# Tuning a minibinder against 6-carboxy-5,6,7,8-tetrahydropterin synthase

The target is 6-carboxy-5,6,7,8-tetrahydropterin synthase from a Rickettsiales bacterium.

Target sequence: MVSKFSDTQNTNDKLTLILFKTYFFESAHYMPAFSKKHSYGNIHGHTFEITVFVKGKKNPSKGWVMDFKKIDAIVNPLIRKIDHKLLNDVKGLENPTSENIAIWFWKNIKKKIPNLKEIEINRPRVGGCSYSE

Starting binder: SELRRLASALGAVAYVLVERMRKKGEPVTDGDLEELVRGLRADQRREYPDLSAEEEAEVVADFLRRARQ

Folding the sequences together gives this model.
Amino acid sequence: MVSKFSDTQNTNDKLTLILFKTYFFESAHYMPAFSKKHSYGNIHGHTFEITVFVKGKKNPSKGWVMDFKKIDAIVNPLIRKIDHKLLNDVKGLENPTSENIAIWFWKNIKKKIPNLKEIEINRPRVGGCSYSE
Amino acid sequence: SELRRLASALGAVAYVLVERMRKKGEPVTDGDLEELVRGLRADQRREYPDLSAEEEAEVVADFLRRARQ
Repeated sequence: MVSKFSDTQNTNDKLTLILFKTYFFESAHYMPAFSKKHSYGNIHGHTFEITVFVKGKKNPSKGWVMDFKKIDAIVNPLIRKIDHKLLNDVKGLENPTSENIAIWFWKNIKKKIPNLKEIEINRPRVGGCSYSE
Repeated sequence: SELRRLASALGAVAYVLVERMRKKGEPVTDGDLEELVRGLRADQRREYPDLSAEEEAEVVADFLRRARQ
């Protein structure tokens, strides 16, 4: 009788899952590598999607990898720094390519979420960048 | 809608322009806001011709709400 409880508790401890959540923001930017004669060198805006991927094992008692509210508490302040802002004015985003935005989010999140797996930045209908280490 | 969300980026640019004027110590008058709204409507119509009039007005209203805080 005792062995069937042991088997039930052990099967879920080995599962590795990837948790993810997507956040949206709208920001203005320009590309410093281009002159104002080029469209990229002038202020323009985009809708951005950021997706945070966290890898981990399911907690045996709670049944989750991580509380989404913990991810929100880390990511939402970063969104507030850039939403409806000129990205070029944000430290570390002076050259605000999709690549550099992804790296900026990674650097600001990884220290607080050590099992961060990936940051994905997407501009709907345009394209994006995935960053992982 | 997707178009409404995409068009919101145009409102964000308009708001950034307001913030840049204020950062320079320039007053932002009702006339300035009216001119920005005209530009925002024109940009929406040019870039998103299938955007509904209702959705266009929502983007404008959100811009004005932010700019008047």

Every structure and every effect on binding described here is computed, not measured.

## Step 1: binder positions 9 and 20

Ala9→Leu with Arg20→Lys likely makes the binder much looser than the starting sequence, which remains the working design. Both positions lie on the first helix, Ala9 against target His46 and Arg20 against target Ile43. The variant has no reliable placement on the target. Leucine may be too bulky for a close approach, but lysine could also contribute.

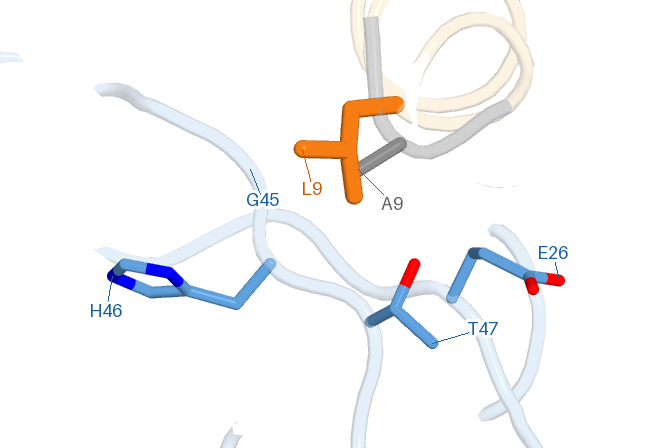
Ala9→Leu near target Glu26, Gly45, His46 and Thr47, with the old side chain gray, the new one orange and target residues blue. Here and below, any dashes link polar atoms that lie close in one sampled model; only those that persist from model to model count as bonds in the text.

## Step 2: binder positions 13 and 62

Val13→Ser with Asp62→Asn gives a large predicted loss of affinity. Val13 rests against target His44, while Asp62, on the third helix, only grazes target His84. The mutated complex is too uncertain to interpret, though replacing valine with a small polar group plausibly sacrifices nonpolar contact.

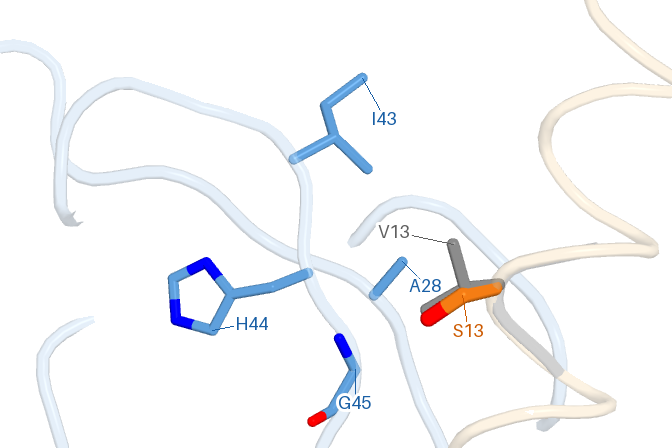
Val13→Ser near target Ala28, Ile43, His44 and Gly45.

## Step 3: binder positions 12 and 66

Ala12→Arg with Arg66→Val is predicted to be highly detrimental to binding. Ala12 fits against target Glu26 and His84, and Arg66 reaches from the third helix to hydrogen-bond with the same histidine. No dependable binding mode emerges. Arginine may crowd the first site, and valine cannot supply the side-chain hydrogen bond at the second.

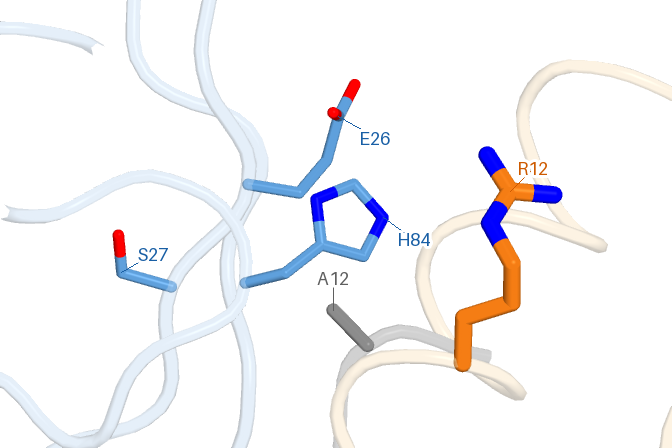
Ala12→Arg near target Glu26, Ser27 and His84.

## Step 4: binder positions 12 and 20

Introduced into the working design, Ala12→Glu with Arg20→Lys produces a steep loss in modelled binding. Again the binder's position is unresolved. Glutamate could be repelled by target Glu26, but poor results with both charges at position 12 suggest a shortage of room. Lys20, also present in step 1, remains a possible cause.

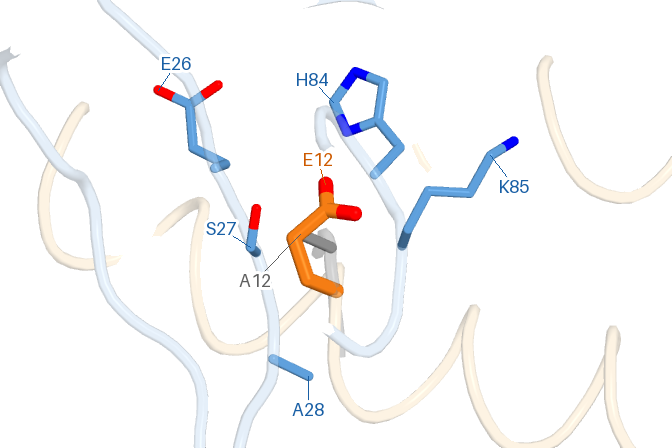
Ala12→Glu near target Glu26, Ser27, Ala28, His84 and Lys85.

## Step 5: binder positions 17 and 19

The model indicates that Leu17→Arg with Glu19→Gln strengthens the interface, and both are carried forward. Neither original residue, both on the first helix, holds a lasting target contact. Arg17 now brushes target Ile43, Gln19 has no consistent partner, and binder Val16 gains contact with target Leu86. The helix may sit better, though neither mutation can be credited alone.

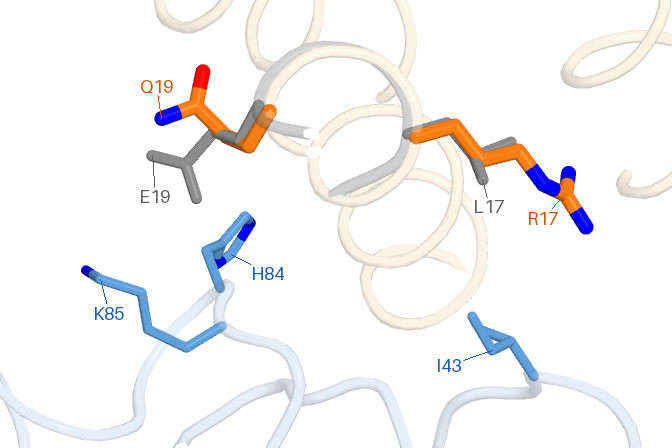
Leu17→Arg and Glu19→Gln near target Ile43, His84 and Lys85.

## Step 6: binder positions 9 and 24

Ala9→Gly with Lys24→Ala shows a loss in predicted affinity. Position 24 stays clear of the target either way. Alanine's firm contact with target His46 gives way to glancing ones with Glu26, Gly45, His46 and Thr47. Glycine probably leaves the site underfilled and may also destabilize the helix.

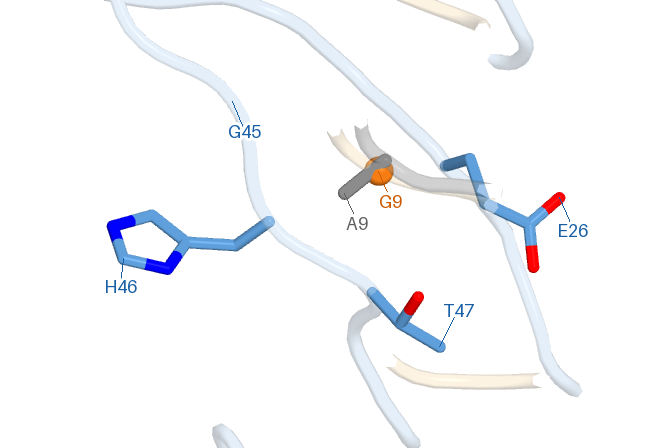
Ala9→Gly near target Glu26, Gly45, His46 and Thr47.

## Step 7: binder positions 2 and 9

Glu2→Asp with Ala9→Ser likely leaves the binder neither tighter nor looser, and the pair is not adopted. The shorter Asp2 loses the salt bridge to target Arg125, while Ser9 nestles against target Gly45 and His46. Either both changes are tolerated or their effects cancel.

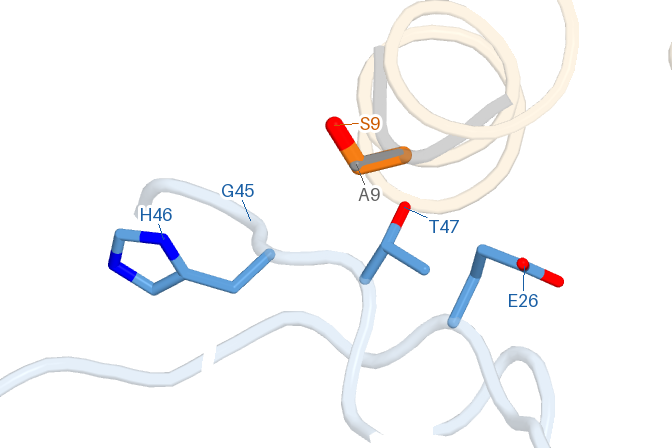
Ala9→Ser near target Glu26, Gly45, His46 and Thr47.

## Step 8: binder positions 15 and 66

Tyr15→Phe with Arg66→Met lowers predicted affinity. Both positions keep their contact with target His84, but methionine loses arginine's hydrogen bond to it. That bond is a plausible explanation, although removal of the tyrosine hydroxyl is not tested separately.

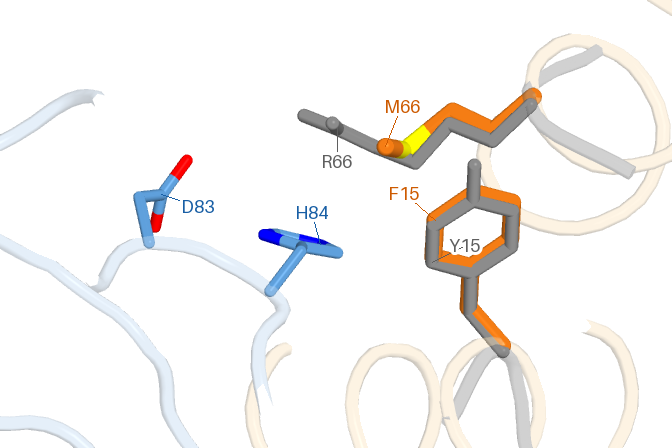
Tyr15→Phe and Arg66→Met near target Asp83 and His84.

## Step 9: binder positions 15 and 39

Tyr15→Val with Gly39→Thr is predicted to benefit binding, and both enter the working design. Valine still meets target His84, so this contact needs no aromatic ring. Position 39, on the second helix, remains off the interface. Binder Gln19 gains a hydrogen bond to the His84 backbone, and binder Ala9 adds contact with target Gly45. The smaller Val15 may let the helix settle closer, or Thr39 may steady the fold.

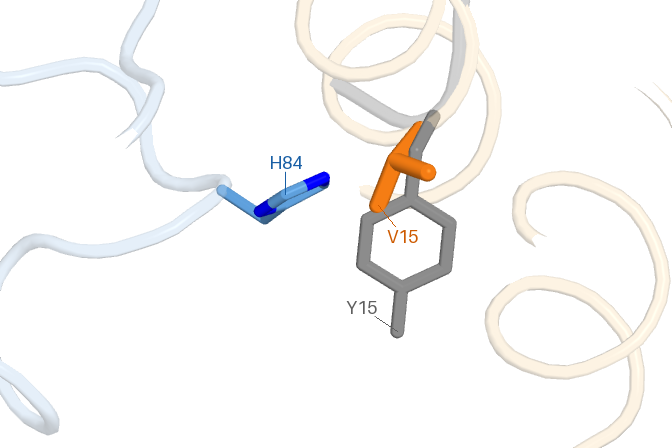
Tyr15→Val beside target His84.

## Step 10: binder positions 9 and 66

Ala9→Pro with Arg66→Gln produces a large loss in computed binding. Proline keeps the contacts with target Gly45 and His46 and adds Thr47, but lacks the backbone hydrogen-bond donor a helix needs. Gln66 stays against target His84 yet loses the salt bridge that Arg66 now makes with target Asp83. Helix strain and lost charge pairing could both matter.

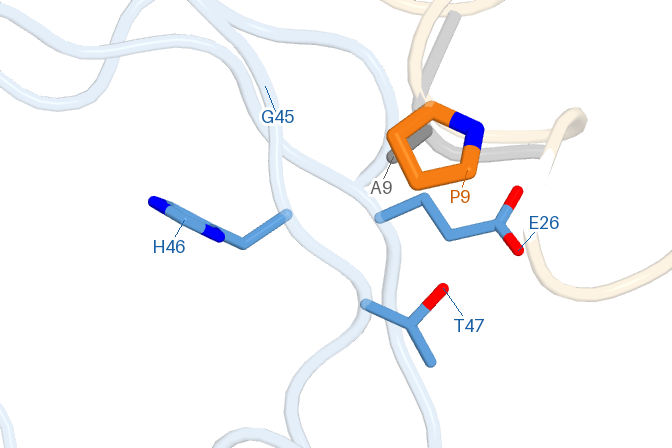
Ala9→Pro near target Glu26, Gly45, His46 and Thr47.

## Step 11: binder positions 5 and 12

According to the model, Arg5→Asn with Ala12→Asn greatly weakens the interface. Arg5 lies against target Phe24 and makes a backbone hydrogen bond with Thr47, while Ala12 touches target Glu26, Ser27 and His84. The variant finds no convincing arrangement. Asparagine may be too short at position 5 and too large at 12.

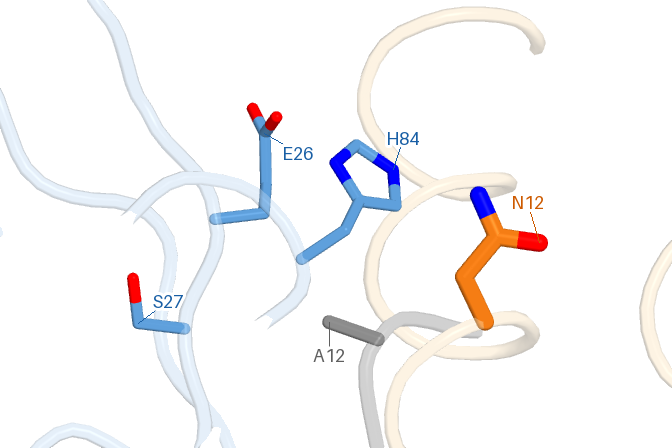
Ala12→Asn near target Glu26, Ser27 and His84.

## Step 12: binder positions 16 and 62

Val16→Thr with Asp62→Tyr shows a large drop in predicted affinity. Of valine's target partners, Ala28, Lys85 and Leu86, threonine keeps only Leu86. Tyr62 leans on target His84, but binder Val15 and Gln19 lose their hold on that residue, and binder Glu2 loses its salt bridge. Threonine's hydroxyl may suit the site poorly, or tyrosine may displace the first helix.

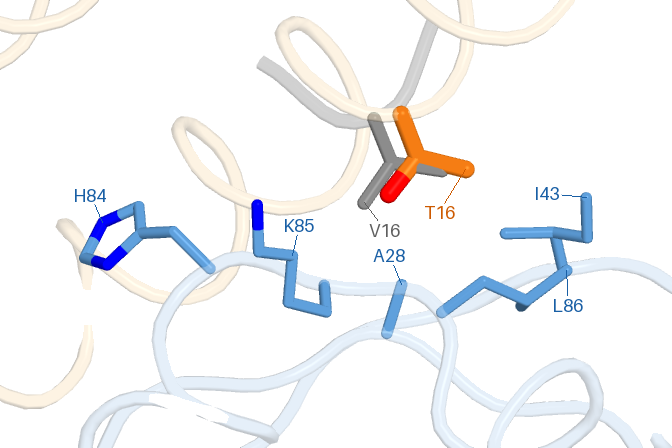
Val16→Thr near target Ala28, Ile43, His84, Lys85 and Leu86.

## Step 13: binder positions 5 and 9

Arg5→Val with Ala9→Phe likely makes the binder far looser than the working design. Val5 preserves the backbone hydrogen bond with target Thr47 but loses Phe24. Phe9 adds contact with target Glu26, while binder Val13 parts from target His44, suggesting that the ring props the helix away.

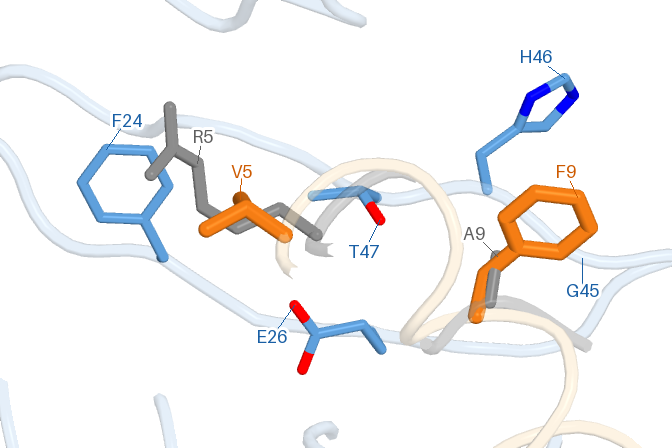
Arg5→Val and Ala9→Phe near target Phe24, Glu26, Gly45, His46 and Thr47.

## Step 14: binder positions 10 and 15

Leu10→Asp with Val15→Tyr brings a severe predicted loss of affinity, with no trustworthy model of the complex. Tyrosine at 15 was compatible with contacting target His84 in earlier designs, so suspicion falls more on Asp10. Leu10 makes no regular target contact and may instead support the binder's core, where a charge would be costly.

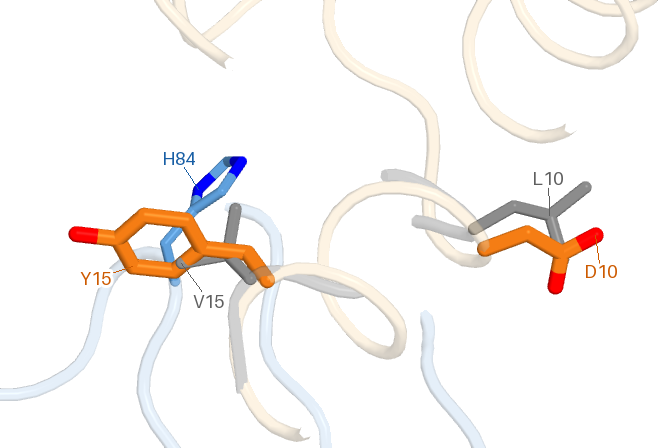
Leu10→Asp and Val15→Tyr, shown with target His84.

## Step 15: binder positions 20 and 55

Arg20→Gln with Glu55→Asp is predicted to improve binding, and both are kept. Arginine's contact with target Ile43 becomes a light touch on Ile43 and Leu86. Position 55, on the third helix, is away from the target before and after. These contacts do not explain the gain.

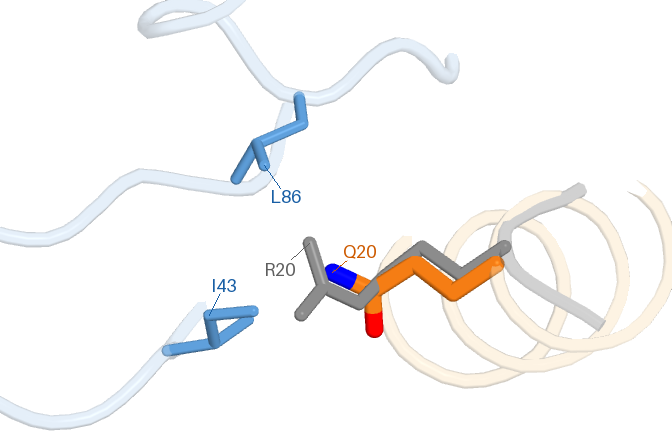
Arg20→Gln near target Ile43 and Leu86.

## Step 16: binder positions 12 and 13

Ala12→Val with Val13→His produces a major loss in modelled binding. Val12 adds target Ser27 and Ala28 to its contacts, but His13 trades target His44 for Ile43, and binder Ala9 loses target Gly45. The extra bulk seems to shift the helix out of its close fit.

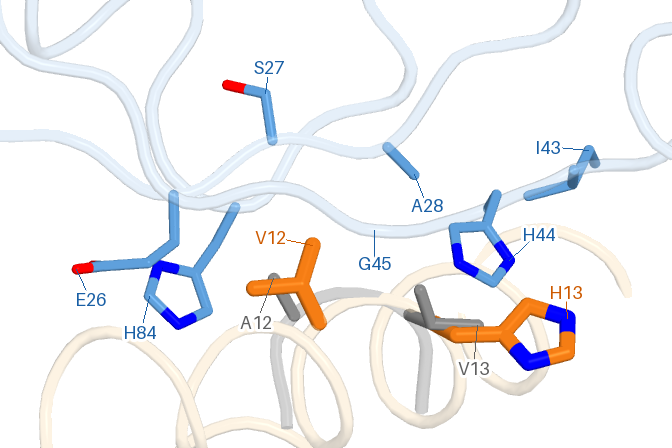
Ala12→Val and Val13→His near target Glu26, Ser27, Ala28, Ile43, His44, Gly45 and His84.

## Step 17: binder positions 2 and 5

The model suggests that Glu2→Ile with Arg5→Glu weakens the interface. Isoleucine cannot form the salt bridge and only skims target Arg125. Glu5 retains the backbone hydrogen bond with target Thr47 but no longer lies snugly against Phe24 and Thr47. Since step 7 loses the same bridge at no net cost, position 5 is the likelier cause.

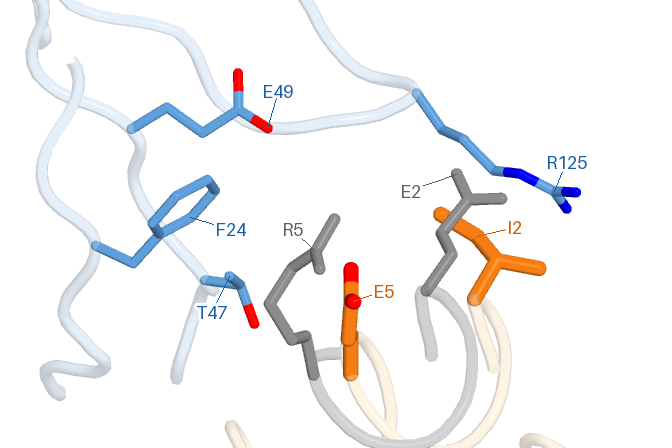
Glu2→Ile and Arg5→Glu near target Phe24, Thr47, Glu49 and Arg125.

## The final design

The best design is that of step 15, carrying Tyr15→Val, Leu17→Arg, Glu19→Gln, Arg20→Gln, Gly39→Thr and Glu55→Asp. It is predicted to bind far better than the start, through a confidently modelled interface.

Final binder: SELRRLASALGAVAVVRVQQMRKKGEPVTDGDLEELVRTLRADQRREYPDLSAEDEAEVVADFLRRARQ

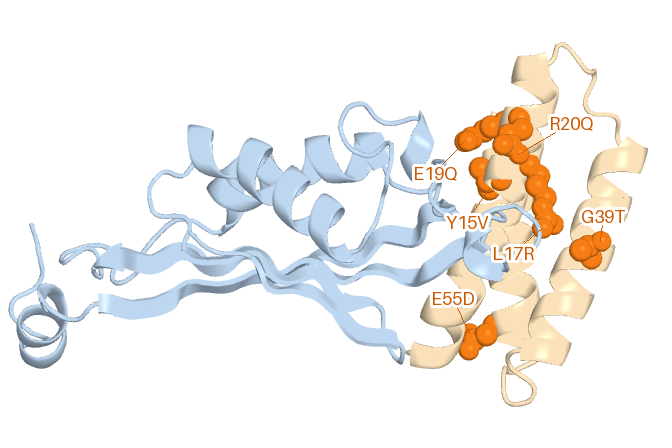
The final complex, with the target pale blue, the binder pale orange and side chains that differ from the start as orange spheres.

## What this target wants from a binder

The predictions favor a helix lying close against the target around Glu26 and His44 to Thr47. Because all mutations come in pairs, preferences at single positions are inferences. Binder positions 9 and 12 need small side chains: alanine at both, with serine apparently tolerated at 9. Valine suits 13, against target His44, and 16, against target Ala28, Lys85 and Leu86.

Target His84 is a hub, met by binder Ala12, Val15, Gln19 and Arg66. Arginine is favored at 66, where it also pairs with target Asp83, and at 5, where its long side chain covers target Phe24. Binder Glu2 and Lys23 add salt bridges to target Arg125 and Asp89, though the first appears dispensable and the second is untested.

The predictions argue against bulk at 9 or 12, glycine or proline at 9, polar replacements at 13 or 16, and a charge at 10. The better designs leave the small central residues intact and adjust those around them.